Interviewer: What is the target, and where does the binder sit?

Designer: It is a DUF1266 domain-containing protein from Bacillota, possibly a single domain of it. The binder, a nanobody, sits on a site made of helices and adjoining loops. All structures and binding effects here are predictions from computer-built interfaces, not measurements.

Interviewer: The target sequence is: MSREELTKIIMDLFKTNKSVEAKLNLIFGGEDYGTTLLEKYKKRMYKIFNPSDIVRTGFSLEEAQRALSEFADICDSGRWYGDLALYFAECATDFTMCYGDINEKFYDVLGDAYHDAIVIAGKDEELYQLWKDRLEYILHEFSGFGWGMGDYITEEYYSLPWIEEE

The starting nanobody is: EVQLQASGGGFVQPGGSLRLSCAASGSPISRYPVGWFRQAPGKEREFVSAIAIGPGGESYYADSVKGRFTISRDNSKNTVYLQMNSLRAEDTATYYCAPWTIVDGQVEFDYWGQGTQVTVSS

Predicted complex (target, then binder):
Amino acid sequence: MSREELTKIIMDLFKTNKSVEAKLNLIFGGEDYGTTLLEKYKKRMYKIFNPSDIVRTGFSLEEAQRALSEFADICDSGRWYGDLALYFAECATDFTMCYGDINEKFYDVLGDAYHDAIVIAGKDEELYQLWKDRLEYILHEFSGFGWGMGDYITEEYYSLPWIEEE
Amino acid sequence: EVQLQASGGGFVQPGGSLRLSCAASGSPISRYPVGWFRQAPGKEREFVSAIAIGPGGESYYADSVKGRFTISRDNSKNTVYLQMNSLRAEDTATYYCAPWTIVDGQVEFDYWGQGTQVTVSS
Repeated sequence: MSREELTKIIMDLFKTNKSVEAKLNLIFGGEDYGTTLLEKYKKRMYKIFNPSDIVRTGFSLEEAQRALSEFADICDSGRWYGDLALYFAECATDFTMCYGDINEKFYDVLGDAYHDAIVIAGKDEELYQLWKDRLEYILHEFSGFGWGMGDYITEEYYSLPWIEEE
Repeated sequence: EVQLQASGGGFVQPGGSLRLSCAASGSPISRYPVGWFRQAPGKEREFVSAIAIGPGGESYYADSVKGRFTISRDNSKNTVYLQMNSLRAEDTATYYCAPWTIVDGQVEFDYWGQGTQVTVSS
């Protein structure tokens, strides 16, 4: 396959697929594009968890999960995904503080997002330091919480290699 | 288990005001989002207002009461209030308060116990 044939294929994919376009722009656009894209997904996530009138419109956990999975498909590094996964968990934590006990699926999904952020922070101490206050916010808010979340979040946070156990 | 009790109903002339109270027992009101419903004889229950948890908790209103009614929360008195101004004859109903939850992405109210009667008449 020639360079010219390969380039044409890549350009056709770029023009016809939003996910390929975003991924290539992230590779070549660097830190500025990544920051802009992350903020776009955070804004979308915020709107899903903060509807203007939840009594009339309700809330869709599936839309929030879709935003996170779409972003996961784009990212080629753990830093961007981990930040959004942690933001998802933060939004879900705030949602609980506003609307109370939701259901088991909601907390399973919140826990999964927190786990993803923990795994990524566990591989990079600088990311842990950057996210420390956010991770600890969720830890403190779920202290003593039901659905097994208090124990789960505690176990996840203290699994980090950066935490002094004494 | 939280138990909510509505009170403060009465007779009032059109254009008048009343303040309803939703007092909690068994658990702090601060842990529960609370809503108000009303039901007139022969009519279906109608959503009136709701308030979320937390400082600056969001408030929600039916279109028929927006601008006239104000819901508020006083955690120190373990009570949610519904201030009803510019009352009209169509506001005549039994008013109930209940905690609300989110089920399958929708807000649902569980309202047990007695309501408080509001009658707006000349």

Numbering runs sequentially along each chain, not by an antibody scheme. What does P33E/I53Y do in the binder's CDR1 and CDR2?

Designer: That mutant is predicted to bind far worse. In the starting design, P33 rests on target Y99, while I53 lies against target M97, C98 and Y99 and forms a backbone hydrogen bond with C98. The mutant has no reliable placement. The new charge or the bulky ring may fit poorly, but their effects cannot be separated.

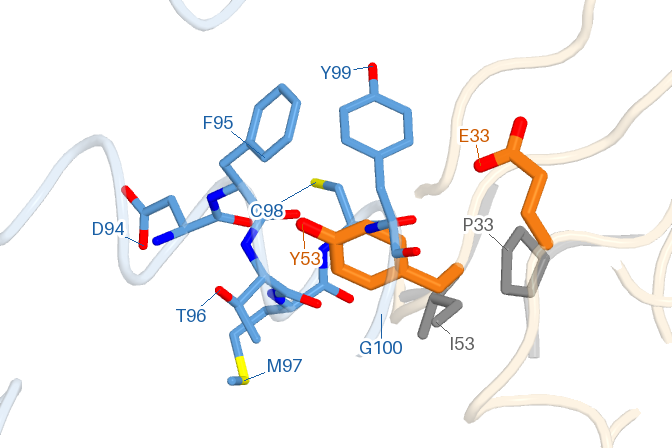
P33E/I53Y laid onto the earlier pose near target M97, C98 and Y99, with old side chains gray, new ones orange and target residues blue. In every panel, a dashed line is a polar contact in that particular model; only those that persist from model to model count as bonds in the text.

Interviewer: What about P33N/G54Q in the same loops?

Designer: It ranks better and becomes the working design. N33 keeps the contact with target Y99 and adds a hydrogen bond to its backbone, which proline's side chain cannot make. G54 only grazes target M97, whereas Q54 settles against target C98. Binder I102 also gains target I54, although I53 loses its packing on target M97 and C98. Either substitution could supply the benefit.

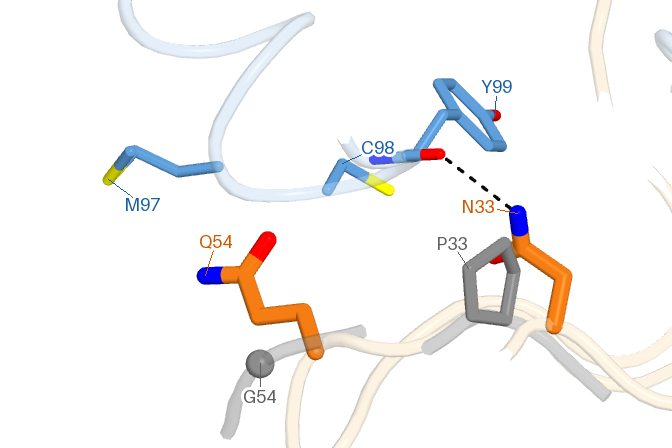
P33N/G54Q beside target M97, C98 and Y99.

Interviewer: How does A50L/G105Y fare, in CDR2 and CDR3?

Designer: The predicted effect is strongly negative. A50 lightly touches target V55, and G105 makes a backbone hydrogen bond with target F59. With both enlarged, no dependable pose emerges, which suggests that at least one position lacks room.

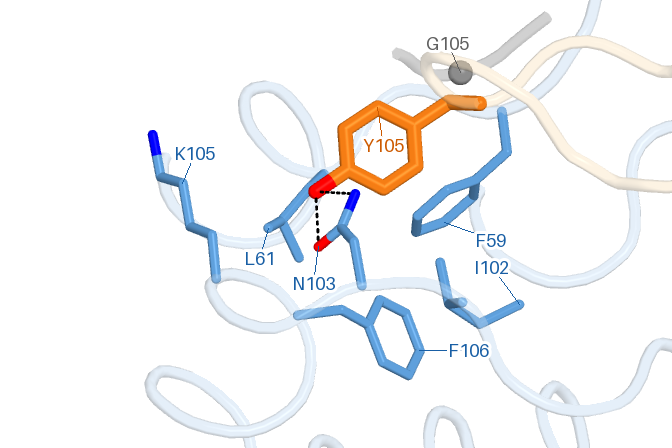
G105Y with target F59, L61, I102 and F106.

Interviewer: And A52P/I53A, within CDR2?

Designer: It ranks far worse. A52 nestles against target C98 and Y99, and I53 bonds to the backbone of C98. Alanine could in principle keep that bond, so a change in loop shape may be responsible, but the mutant's position is too uncertain to tell.

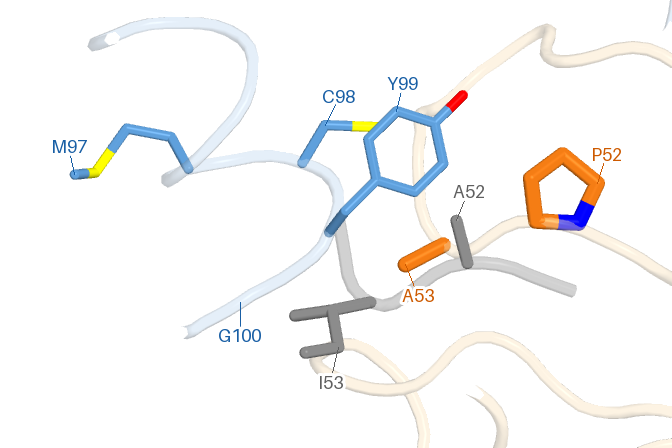
A52P/I53A near target M97, C98 and Y99.

Interviewer: What happens with A52L/I53T?

Designer: This pair is expected to hurt badly. It alters the same stretch facing target C98 and Y99, and again no trustworthy arrangement appears. Leucine may crowd the space that alanine fills, or threonine may support the loop less well than isoleucine.

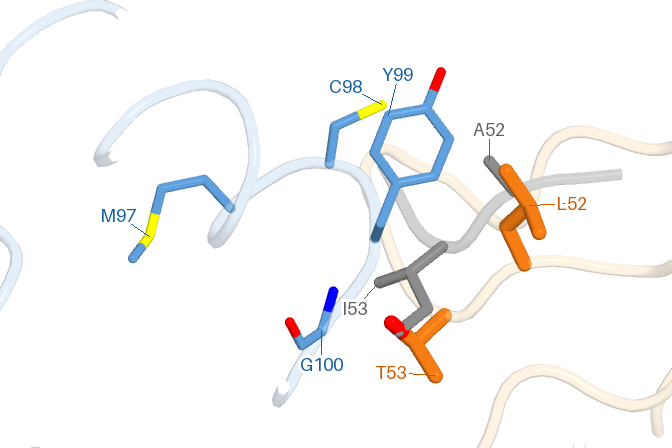
A52L/I53T alongside target C98, Y99 and G100.

Interviewer: And A52P/G57A, also in CDR2?

Designer: The modelled interaction gets stronger, and both substitutions enter the working design. P52 keeps alanine's contacts with target C98 and Y99, while A57 brushes C98 where glycine has no lasting contact. Q54 gains target M97, and binder I102 loses target I54. Both substitutions restrict backbone freedom, so they may steady the loop. Since proline is accepted here, I53A looks like the likelier problem in A52P/I53A.

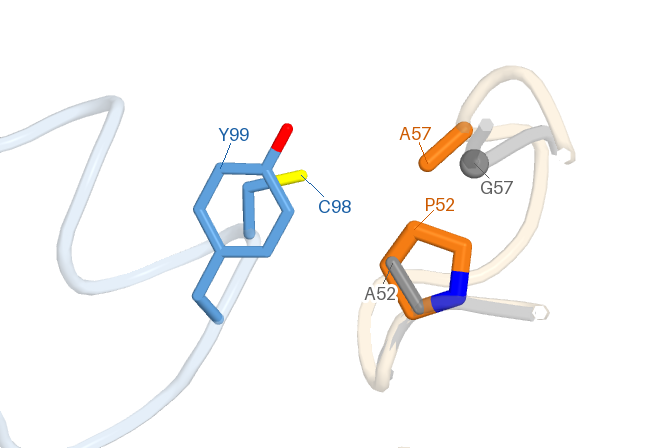
A52P/G57A with target C98 and Y99.

Interviewer: What does G105M/V107I do in CDR3?

Designer: It is predicted to bind much worse. M105 retains the backbone bond to target F59 and adds packing against it, while I107 touches target I54 and V55 just as valine does. The contacts do not explain the loss, and they show that extra packing need not improve a prediction.

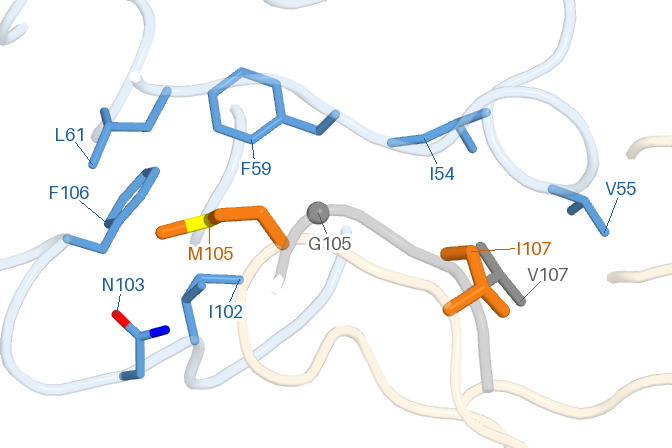
G105M/V107I near target I54, V55 and F59.

Interviewer: How about P52L/I102L, across CDR2 and CDR3?

Designer: That ranks far worse than the working design. P52 fits against target C98 and Y99, and binder I102 against target F95 and Y99, but the mutant cannot be placed with confidence. Leucine at 52 again accompanies a large loss, hinting at limited space, though the shifted branch at 102 could also matter.

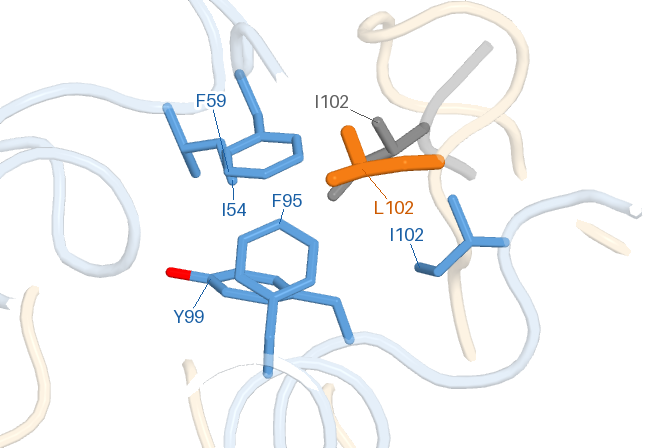
Binder I102L among target I54, F59, F95 and Y99.

Interviewer: What is predicted for N33V/I53L, in CDR1 and CDR2?

Designer: A large negative effect, with no well-defined pose. Valine cannot reproduce the side-chain hydrogen bond from N33 to the backbone of target Y99. Leucine preserves the greasy character of I53, yet its different branching might disturb the backbone pairing with target C98.

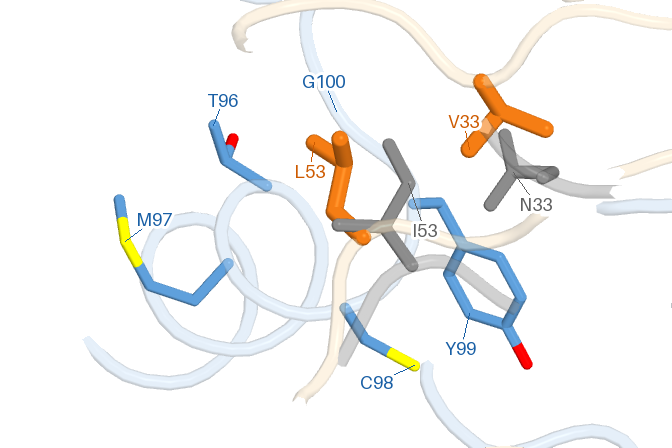
N33V/I53L beside target M97, C98 and Y99.

Interviewer: And Q54Y/I102F, in CDR2 and CDR3?

Designer: It ranks about the same, so the working design stays. Y54 keeps the packing and backbone bond that Q54 has with target C98, but loses target M97. F102 reaches target I54 and F59 as well as F95 and Y99. Elsewhere, Q106 gains a hydrogen bond to the backbone of target T57, and V107 loses target I54. Both rings seem to fit, with gains and losses perhaps cancelling.

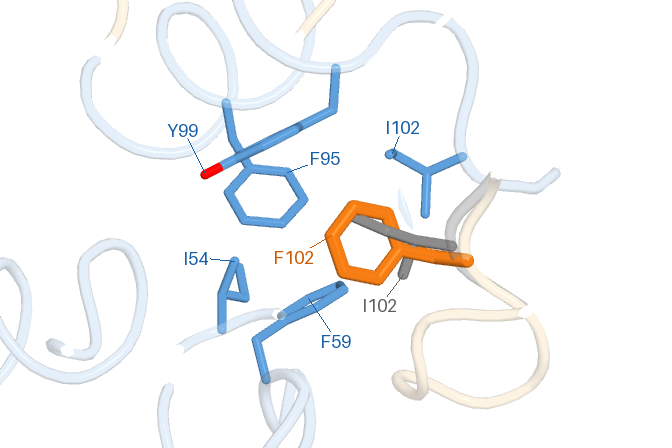
Binder I102F among target I54, F59, F95 and Y99.

Interviewer: What about W100Y/G105A in CDR3?

Designer: The modelled interaction gets much weaker. W100 leans on target Y99 and G105 pairs with the backbone of target F59, whereas the mutant finds no convincing fit. The smaller ring may cover Y99 less well, or position 105 may need glycine's flexibility, which would also fit the tyrosine and methionine results there.

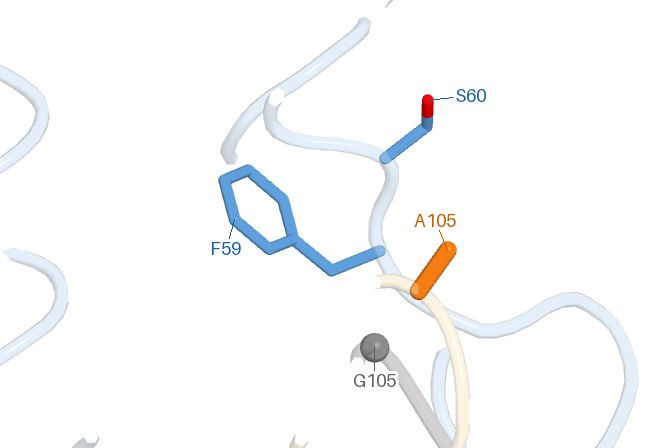
G105A next to target F59 and S60.

Interviewer: How does Q54A/W100A compare?

Designer: It is expected to hurt greatly. The substitutions trim away side chains that meet target M97 and C98 from CDR2 and target Y99 from CDR3. Lost packing is a plausible cause, although the new pose is too doubtful to read contacts from.

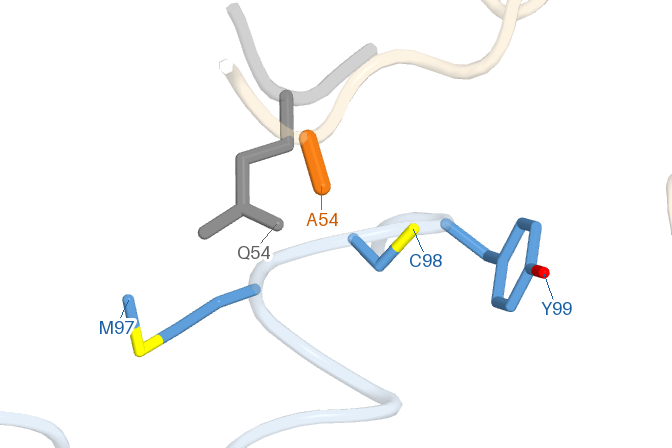
Q54A laid onto the earlier pose beside target M97, C98 and Y99.

Interviewer: And Q54A/V107A?

Designer: This one ranks worse. A54 still packs and bonds with target C98 but gives up M97, and A107 keeps target V55 but gives up I54. Binder I102 picks up target I54 and the target's own I102, and binder F109 reaches V55, apparently without compensating. Because Q54A is shared with the previous mutant, the larger loss there suggests that W100 is harder to spare than V107.

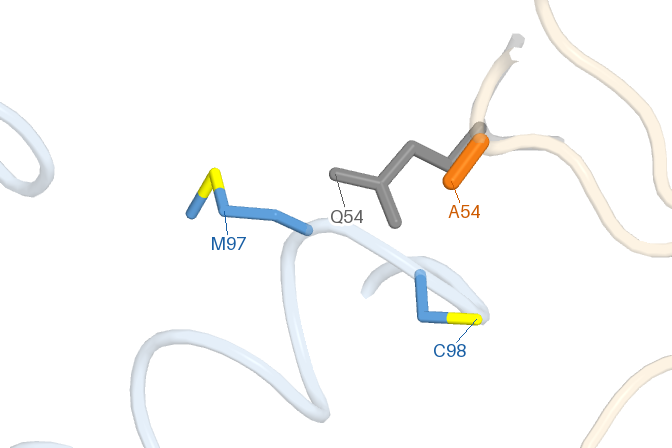
Q54A with target M97 and C98.

Interviewer: What does E58K/T101R do, in CDR2 and CDR3?

Designer: The predicted effect is positive, and the pair joins the working design. E58 has no persistent target contact, whereas K58 donates a hydrogen bond to the backbone of target S52. Position 101 makes no steady contact before or after. The lysine offers the visible explanation, but both substitutions make the binder more positive, and a contribution from R101 remains possible.

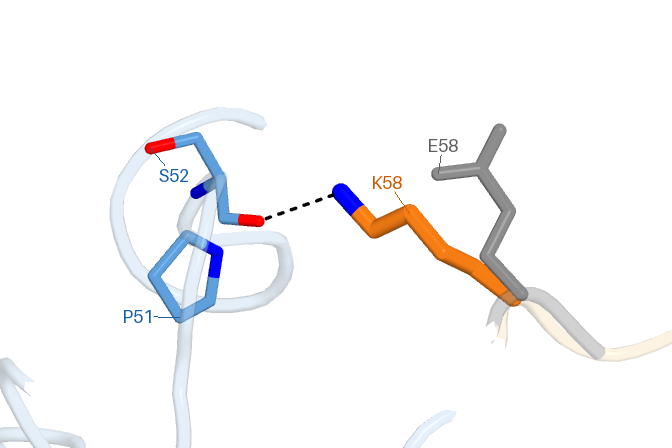
E58K near target P51 and S52.

Interviewer: How about N33M/K58Y, in CDR1 and CDR2?

Designer: It is predicted to bind far worse. N33 and K58 hydrogen-bond to the target backbone at Y99 and S52, respectively, and the mutant has no settled pose. Methionine lacks asparagine's amide, and tyrosine lacks lysine's charge and flexible reach, so losing either polar contact could contribute.

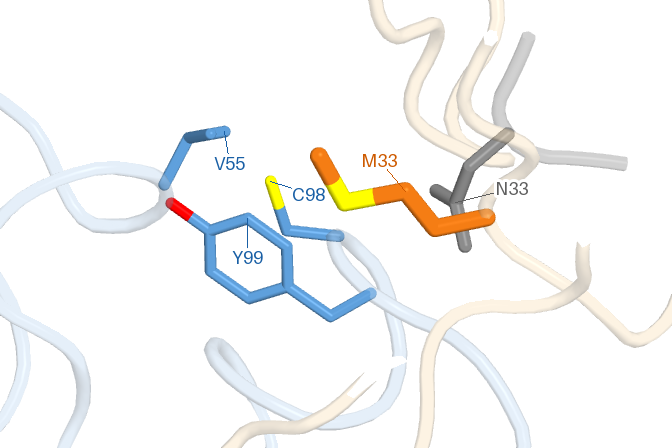
N33M with target V55, C98 and Y99.

Interviewer: What happens with A57G/K58Q in CDR2?

Designer: The modelled interaction gets weaker. Q58 preserves the bond to the backbone of target S52, but G57 loses alanine's light touch on target C98, and Q54 slips off target M97. A looser loop or the missing positive charge could account for it. Keeping that hydrogen bond is not enough to hold the ranking.

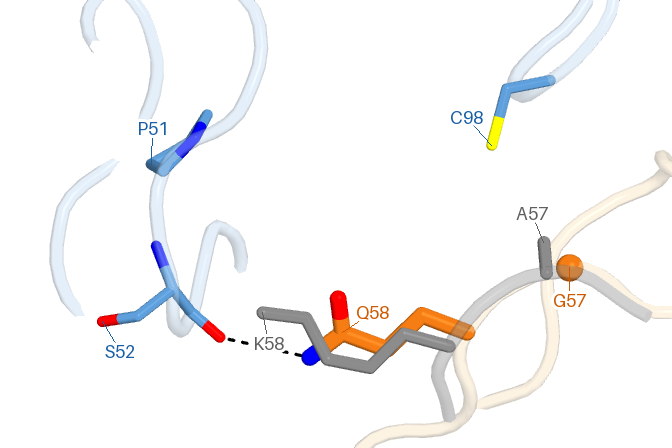
A57G/K58Q beside target P51, S52 and C98.

Interviewer: And K58E/V107T, in CDR2 and CDR3?

Designer: That is expected to hurt. Returning to glutamate removes the bond to target S52. T107 keeps target V55 but loses target I54, while binder F109 gains V55. Threonine resembles valine in shape, but its hydroxyl may suit this hydrophobic patch less well. The loss could come from either substitution.

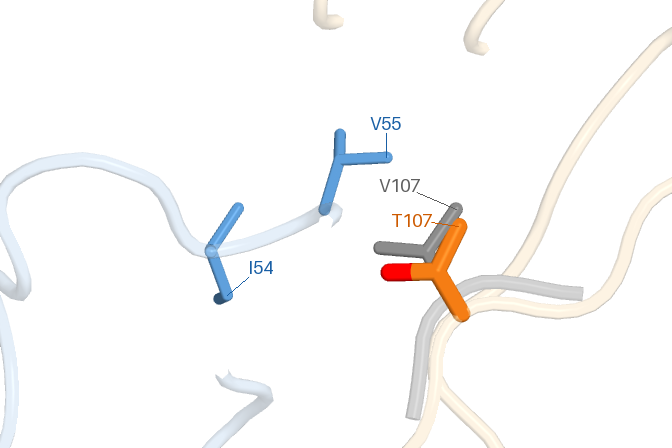
V107T next to target I54 and V55.

Interviewer: Which design comes out best overall?

Designer: The one carrying P33N/A52P/G54Q/G57A/E58K/T101R. It is predicted to bind far better than the start, and its interface is modelled with confidence.

Its sequence is: EVQLQASGGGFVQPGGSLRLSCAASGSPISRYNVGWFRQAPGKEREFVSAIPIQPGAKSYYADSVKGRFTISRDNSKNTVYLQMNSLRAEDTATYYCAPWRIVDGQVEFDYWGQGTQVTVSS

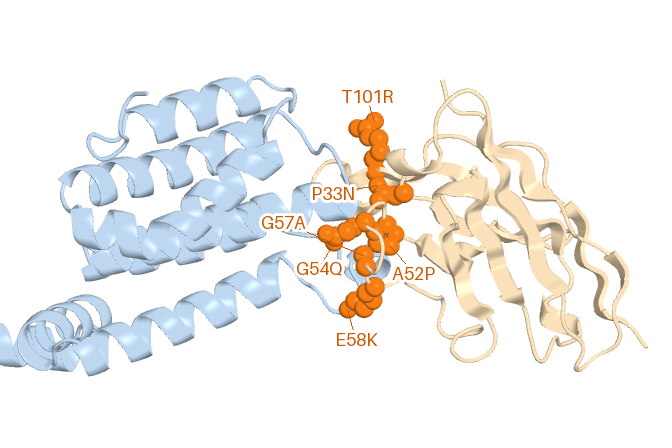
The whole final complex, with the target pale blue, the binder pale orange and side chains that differ from the start as orange spheres.

Interviewer: What does this target want from a binder?

Designer: The predictions favor hydrophobic cover over two patches. Around target F95, C98 and Y99, that means a compact P52, a large aromatic W100 and a hydrophobic residue at binder 102, where phenylalanine also appears tolerated. Target I54 and V55 suit a nonpolar V107, supported by framework F47 on V55 and Y60 on both. Y60 also hydrogen-bonds to target Y99, and D63 forms a salt bridge with target R56, though no mutant tests these framework residues.

Around that packing, the predictions favor hydrogen bonds to the target's backbone. A small amide at binder 33 reaches target Y99, and a lysine at 58 reaches target S52. The main chain of binder I53 and Q54 pairs with target C98, and that of G105 with target F59.

In the binder, they argue against replacing I53 or G105, putting leucine at 52, shrinking W100, making 107 smaller or polar, and giving up N33 or K58. Every substitution comes paired with another, so these preferences for single positions remain inferences.